How does a small protein grip a surface where oily side chains are interspersed with charged ones? Covering the oily parts is generally favorable, but any charge or backbone group cut off from water needs a new partner. That is the puzzle posed by this site on an EthD domain-containing protein from Solirubrobacterales, which a 75-residue minibinder meets with two of its helices. All structures and effects on binding here are computed predictions, not measurements.

Target: MGTRKLYLVFSKPPDRVSDDEYQRWYDVHARENIQSPGFVSARRFAITPSRGDDAPLSHLALYEYEDEQQVWRDDLDRRIGLGMIQLPEWFREITFQSWDCSALSDRIDP

Starting binder: NLKGVSLSEGLSILRKAFFRFIKEYPGKKAIELGQGISKIAYEALERKDFDKFEEYLEALDTPERAEEALKEYES

Backbone model:
């Protein structure tokens, strides 16, 4: 199995945006993002605090990719410049925090 | 001076300018203007017309400049 990398995007929609509207846009958005070469998959998660109360961002989009990060970043930047990525009018109000992760081990199974 | 900037570096510059623009100017109109300018800026970058690329990046300064640049391009 090749080296798997993750692009983790945490987010919180503005309070005025319903969960349904945010989900509908984000489902399209994630699908658009993974069209760039190198992506393996995307999955979205709701975040629940683990025994704590500090989960300031409630959504996670988890992207798996292979190859160099610059490959999909250049393609995604190109598609943004061409107006091919749907951006809602409230896009600037979303709080985003993202991380790039490289695997430190093979997958560990039970 | 953006002469000779790589495609990858130019795309990064353009993305940053676009998102700064829509962060500064609210509303659907700003997104539409920014996307319009971003498209023609990308086209200039792809053909290595760095003077036009810089001109279009500068048009992402205000909605008024973006709108004027788009009108001129379409003429």
């Amino acid at each position: 199995m090749g080296t798997r990398k993750l692009y983790l995007v945490f987010s919180k929609p503005p309070d005025r945006v319903s969960d349904d509207e945010y989900q509908r846009w984000y489902d399209v958005h994630a699908r658009e993002n993974i069209q760039s070469p190198g992506f393996v998959s995307a999955r979205r998660f709701a975040i629940t605090p683990s025994r704590g109360d500090d989960a300031p961002l409630s959504h996670l989009a988890l992207y798996e990719y292979e190859d160099e990060q610059q490959v999909w970043r250049d393609d995604l930047d190109r598609r943004i410049g061409l107006g091919m990525i749907q951006l809602p009018e409230w896009f600037r109000e979303i709080t985003f925090q993202s991380w790039d992760c490289s695997a430190l081990s093979d997958r560990i199974d039970p | 001076n953006l002469k000779g900037v790589s495609l990858s570096e130019g795309l990064s510059i353009l993305r940053k300018a676009f998102f700064r623009f829509i962060k500064e100017y609210p509303g659907k109109k700003a997104i539409e203007l920014g996307q319009g300018i971003s498209k023609i800026a990308y086209e200039a970058l792809e053909r290595k017309d760095f003077d036009k690329f810089e001109e279009y990046l500068e048009a992402l300064d205000t909605p008024e400049r973006a709108e004027e640049a788009l009108k001129e391009y379409e003429s």

## Methionine at position 35

Problem: Does the binder mutant p.Gln35Met at least match the starting design?

Solution: No, it is predicted to fall short. Gln35, in the binder's second helix, only grazes the target's Gly81, Ile85 and Leu87. Methionine is similar in length but lacks the hydrogen-bonding amide. The mutant has no reliably modelled placement, so the cause is unclear. Glutamine stays.

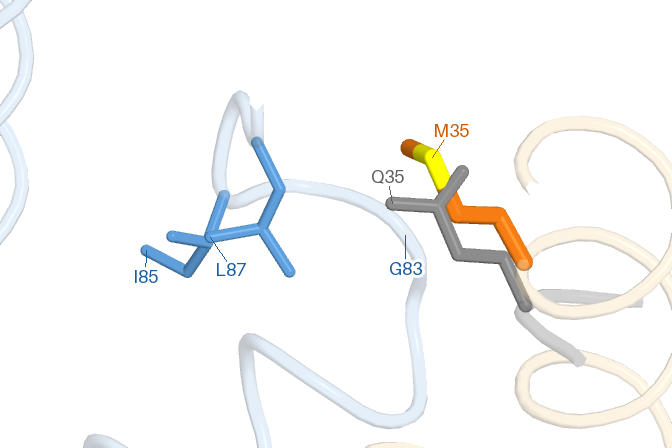
The p.Gln35Met substitution near target Gly83, Ile85 and Leu87, with the old side chain gray, the new one orange and target residues blue. In every panel, a dashed line is a polar contact in that particular model; some don't hold up in repeat predictions, and the text doesn't count them.

## Phenylalanine at position 38

Problem: How does predicted affinity change with p.Ser38Phe?

Solution: It rises sharply. Ser38, in the binder's second helix, touches only target Gly81, whereas phenylalanine also reaches Arg78. Glycine has no side chain, so it plausibly leaves room for a flat ring to lie against the target's helix.

The surrounding interface shifts too. Binder Gln35 now meets target Gly81 and hydrogen-bonds to the Ile80 backbone, while binder Ile31 moves from target Glu89 to Leu87. Binder Phe18 leaves target Ile80, and binder Lys39 loses its backbone hydrogen bond to Gly81. This mutant becomes the best design so far.

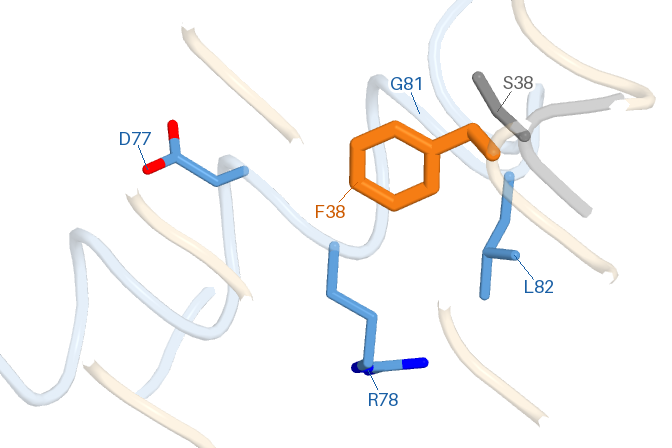
The p.Ser38Phe substitution with target Asp77, Arg78, Gly81 and Leu82.

## Glycine at position 26

Problem: Is p.Pro26Gly harmful or helpful to the complex?

Solution: Helpful, according to the prediction. Either residue in this binder loop only brushes target Arg92, but nearby binder Glu24 gains a hydrogen bond from its backbone to that arginine. Exchanging rigid proline for flexible glycine may let the end of the first helix settle against the target. Gly26 is carried forward alongside Phe38.

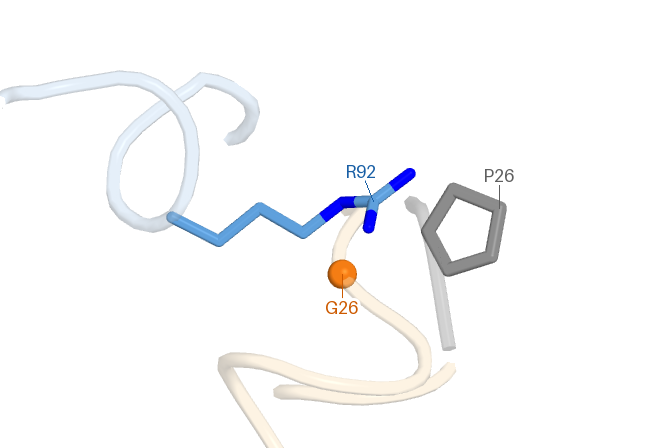
The p.Pro26Gly substitution near target Arg92.

## Glutamate at position 38

Problem: Is p.Phe38Glu a gain, a loss or a wash?

Solution: A large predicted loss. The binder's ring lies against target Arg78 and Gly81, and with glutamate in its place the model finds no dependable binding arrangement. An acid might seem a natural partner for arginine, but this spot appears to favor a broad nonpolar face. Phe38 stays.

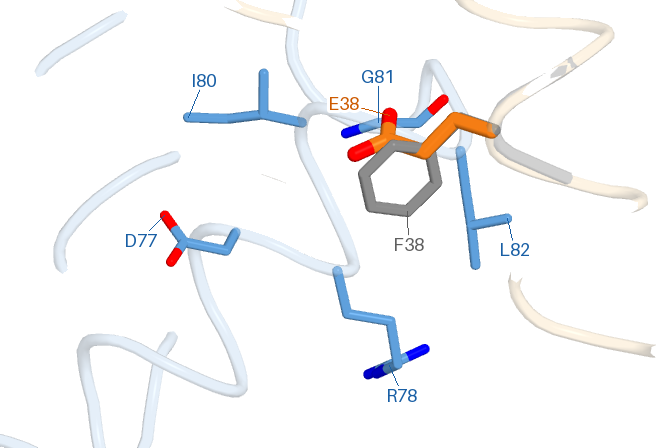
The p.Phe38Glu mutant laid onto the earlier design's pose, with target Asp77, Arg78, Ile80, Gly81 and Leu82.

## Serine at position 15

Problem: How does p.Arg15Ser alter the binder's recognition of the target?

Solution: Predicted recognition improves. Arg15, in the binder's first helix, forms a salt bridge with target Asp77. Serine gives up the bridge but still touches that aspartate. Binder Phe18 now reaches target Gly81 and binder Phe38 adds Leu82, although binder Leu11 lets go of Asp77.

An exposed salt bridge competes with water and can be worth little, and removing the bulky arginine may let the aromatic rings seat better. Ser15 joins the best design so far.

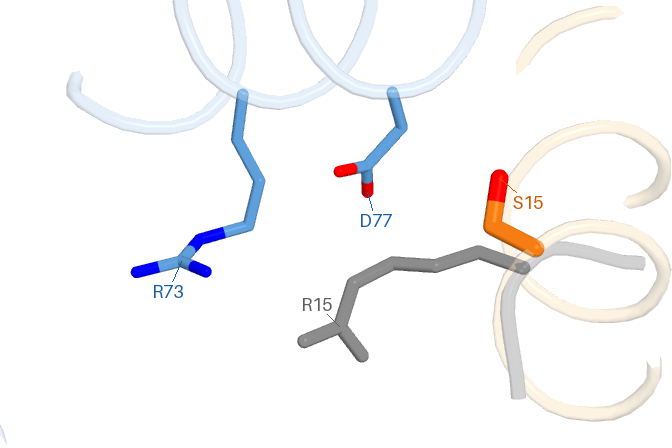
The p.Arg15Ser substitution with target Arg73 and Asp77.

## Tryptophan at position 39

Problem: What should p.Lys39Trp do to binding strength?

Solution: Probably weaken it, the model suggests. Lysine and tryptophan both rest against target Leu82 from the binder's second helix, and binder Phe18 even gains a contact with target Leu87. These contacts do not explain the decline, but a bigger hydrophobic group beside a leucine is no guarantee of progress. Lys39 remains.

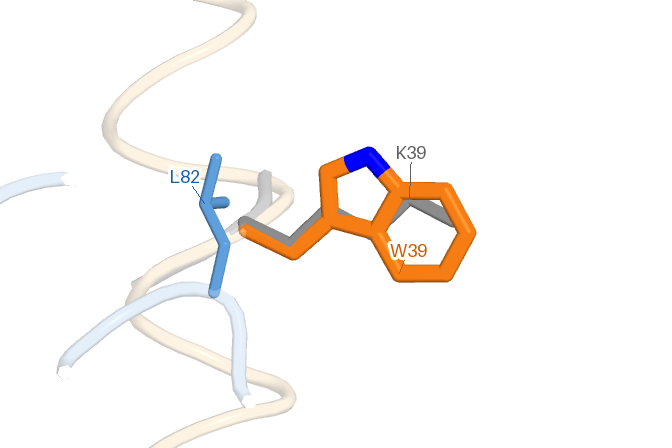
The p.Lys39Trp substitution beside target Leu82.

## Valine at position 38

Problem: Does p.Phe38Val clear the bar set by the best design so far?

Solution: No, its prediction falls far short. The binder's phenylalanine now spans target Arg78, Gly81 and Leu82, while the valine mutant cannot be placed with confidence. Valine is nonpolar, but it is probably too short to cover that stretch, and its branching near the backbone is less suited to a helix. The ring is retained.

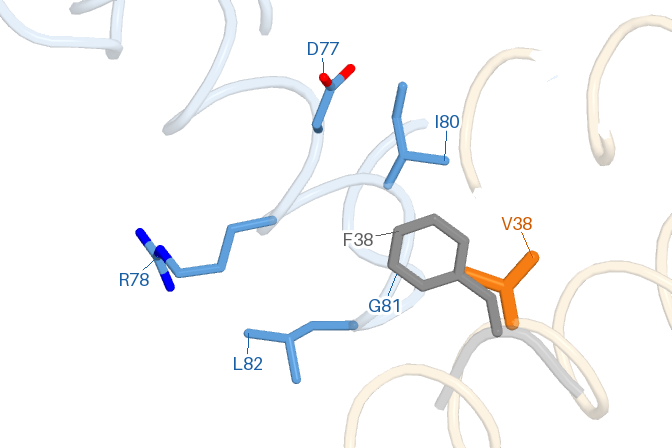
The p.Phe38Val substitution with target Asp77, Arg78, Ile80, Gly81 and Leu82.

## Asparagine at position 27

Problem: What happens to predicted affinity with p.Gly27Asn?

Solution: It holds about steady. Gly27, in the binder's loop, makes a backbone-to-backbone hydrogen bond with target Glu89, which asparagine scarcely contacts. Meanwhile, binder Phe18 picks up target Ile80, and binder Phe19 picks up Asp77. These changes may offset one another. With no clear advantage to switching, Gly27 is kept.

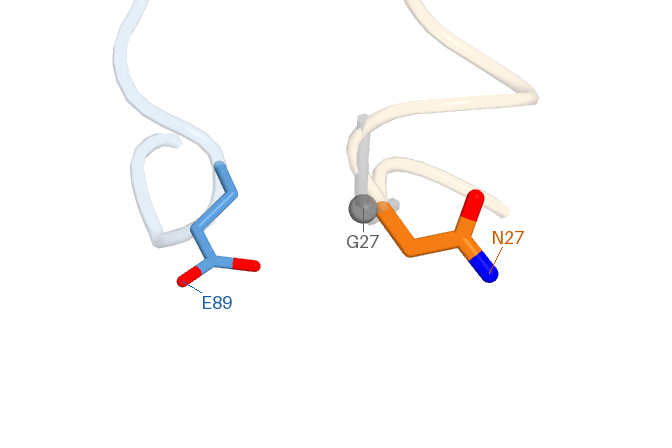
The p.Gly27Asn substitution near target Glu89.

## Proline at position 15

Problem: Does p.Ser15Pro help or harm the complex?

Solution: It is predicted to harm it. Proline still touches target Asp77, but binder Ser8 loses its hydrogen bond to target Asp74, and binder Leu11 parts from Asp74 and Arg78. New contacts from binder Phe18 to target Ile80 and binder Phe19 to Asp77 apparently do not compensate. Proline cannot donate a backbone hydrogen bond, so it may distort the first helix and displace its opening turns. Ser15 stays.

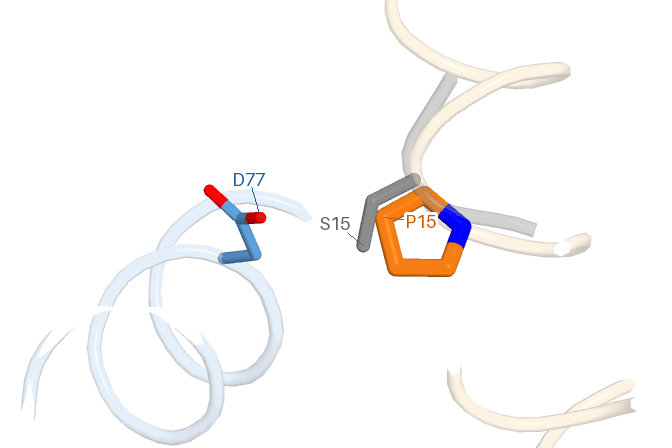
The p.Ser15Pro substitution beside target Asp77.

## Arginine at position 23

Problem: Does p.Lys23Arg come out as a gain, a loss or a wash?

Solution: A wash, by prediction. Near the end of the binder's first helix, residue 23 hydrogen-bonds to target Arg92 through its backbone. Arginine preserves both that bond and the positive charge, which likely explains why so little changes. Lys23 is kept.

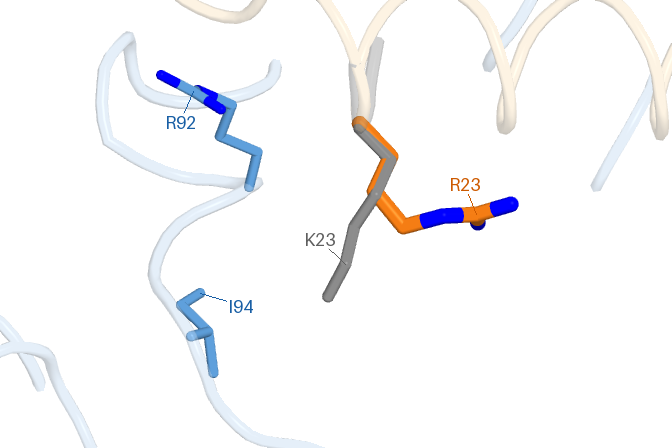
The p.Lys23Arg substitution with target Arg92 and Ile94.

## Tryptophan at position 38

Problem: How does p.Phe38Trp affect recognition of the target?

Solution: Modelled recognition worsens greatly. Tryptophan touches the same target residues as phenylalanine, namely Arg78, Gly81 and Leu82, but binder Phe18 shifts from target Gly81 to Leu87. That alone hardly explains so large a drop. The wider double ring may crowd the space that the two phenylalanines otherwise share around Gly81. Phe38 remains in place.

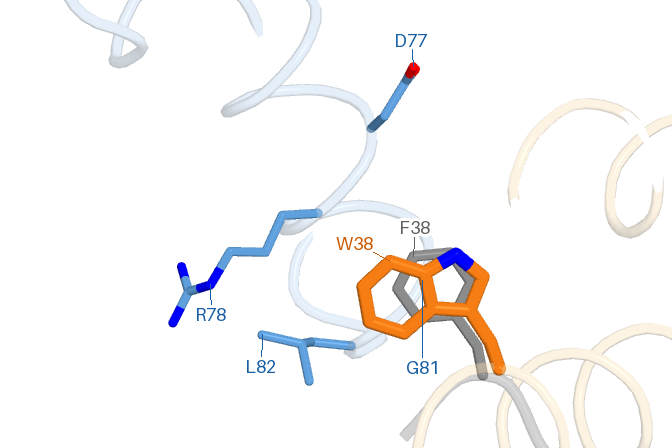
The p.Phe38Trp substitution with target Asp77, Arg78, Gly81 and Leu82.

## Glutamine at position 23

Problem: What would you expect p.Lys23Gln to do to binding strength, if anything?

Solution: Probably nothing, going by the prediction. Glutamine keeps the binder's backbone bond to target Arg92, adds a side-chain hydrogen bond to that residue's backbone and nestles against it. The extra contacts bring no clear benefit, perhaps because an exposed amide bonds just as well with water. Lysine stays.

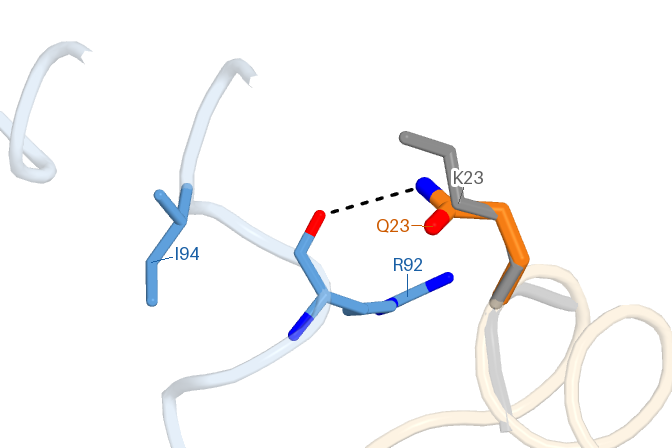
The p.Lys23Gln substitution with target Arg92 and Ile94.

## Lysine at position 42

Problem: Is p.Tyr42Lys at least as good as the best design so far?

Solution: No, it is predicted to be far worse. Tyr42, in the binder's second helix, leans on target Arg78. Lysine touches both Arg78 and Leu82, but replaces an aromatic ring with a positive charge beside a positive arginine, a likely source of repulsion.

The first helix also shifts. Binder Ser8 loses its hydrogen bond to target Asp74, and binder Leu11 leaves Asp74 and Arg78, although binder Phe18 gains target Ile80 and binder Phe19 gains Asp77. Tyr42 is retained.

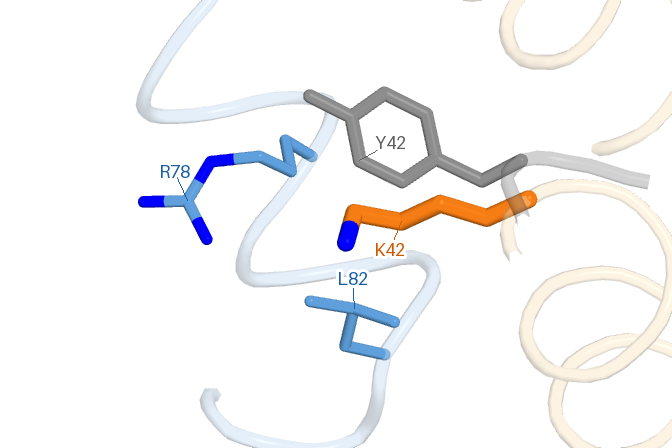
The p.Tyr42Lys substitution with target Arg78 and Leu82.

## Isoleucine at position 38

Problem: How does predicted affinity respond to p.Phe38Ile?

Solution: It falls steeply. Without the binder's ring across target Arg78, Gly81 and Leu82, no trustworthy pose emerges. Isoleucine is strongly hydrophobic and longer than valine, yet it too is branched and lacks a flat face. Shape therefore seems to matter here as well as oiliness. Phenylalanine stays.

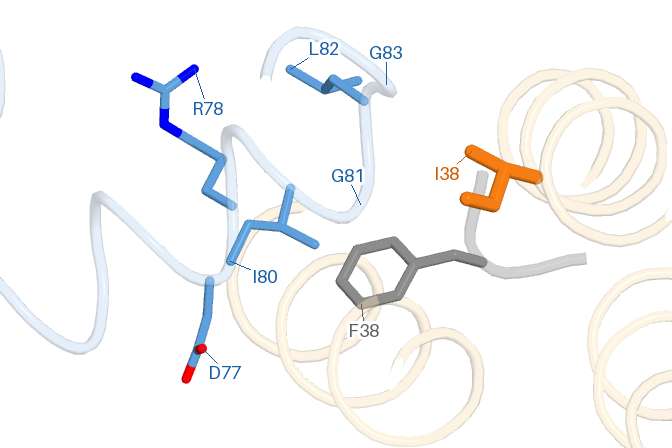
The p.Phe38Ile substitution with target Asp77, Arg78, Ile80, Gly81, Leu82 and Gly83.

## Tryptophan at position 25

Problem: Is p.Tyr25Trp helpful or harmful to the complex?

Solution: Neither; it is modelled as roughly neutral. At the end of the binder's first helix, both rings have only marginal contact with target Arg92. A larger ring presumably has little to offer this far from the surface, and Tyr25 remains.

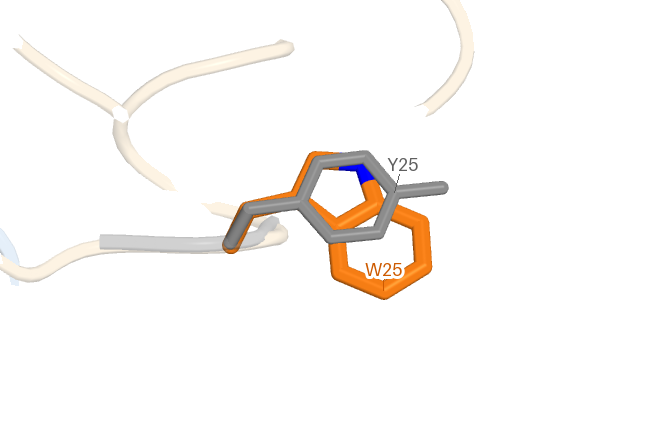
The p.Tyr25Trp substitution, with no target residue close enough to draw.

## Leucine at position 5

Problem: Gain, loss or wash for p.Val5Leu?

Solution: A predicted wash. Position 5 lies in the loop before the binder's first helix, where neither residue makes lasting contact with the target. This conservative exchange probably leaves the interface undisturbed, and Val5 is kept.

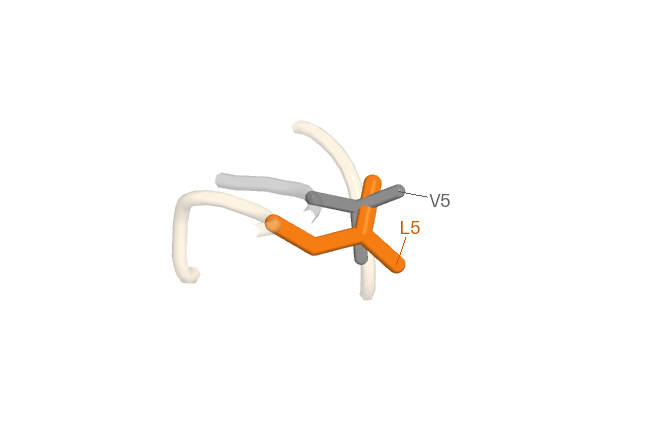
The p.Val5Leu substitution, with no target residue near enough to show.

## What this target wants

The best design overall combines p.Ser38Phe, p.Pro26Gly and p.Arg15Ser. It is predicted to bind far better than the starting design, with a confidently modelled interface.

Final binder: NLKGVSLSEGLSILSKAFFRFIKEYGGKKAIELGQGIFKIAYEALERKDFDKFEEYLEALDTPERAEEALKEYES

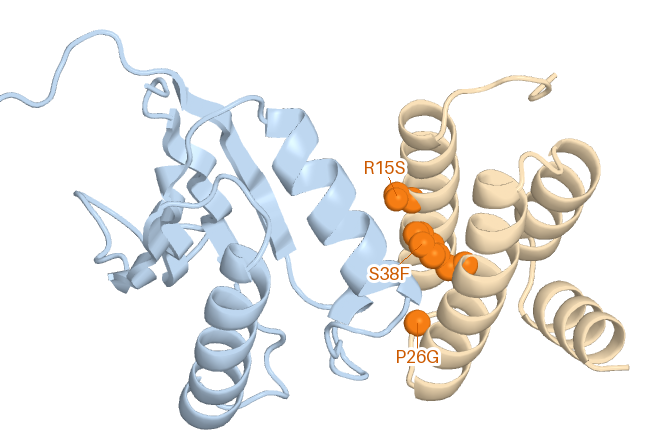
The whole final complex, with the target pale blue, the binder pale orange and the side chains that differ from the start as orange spheres.

Above all, the predictions favor phenylalanine at binder position 38, lying across target Arg78, Gly81 and Leu82. Small, branched, acidic and larger aromatic alternatives all fare much worse. On the same binder helix, they favor Tyr42 against target Arg78, Lys39 beside Leu82, and Gln35, whose amide bonds to the Ile80 backbone. Lysine at 42, tryptophan at 39 and methionine at 35 look best avoided.

On the binder's first helix, the predictions prefer a small serine at 15, facing target Asp77, to either a salt-bridging arginine or a helix-disrupting proline. Binder Ser8 and Leu11 hold the region around target Asp74, and both mutants that shed those contacts fare worse. Further nonpolar contact comes from binder Phe18 on target Gly81, Phe19 on Ile80 and Phe91, and the second helix's Ile31 on Leu87, though none of these is tested by substitution.

Around the loop, binder residues 23, 24 and 27 use their backbones to engage target Arg92 and Glu89. Here the predictions favor glycine over proline at 26, while the substitutions tried at 23, 25 and 27, like the one at distant position 5, make little difference.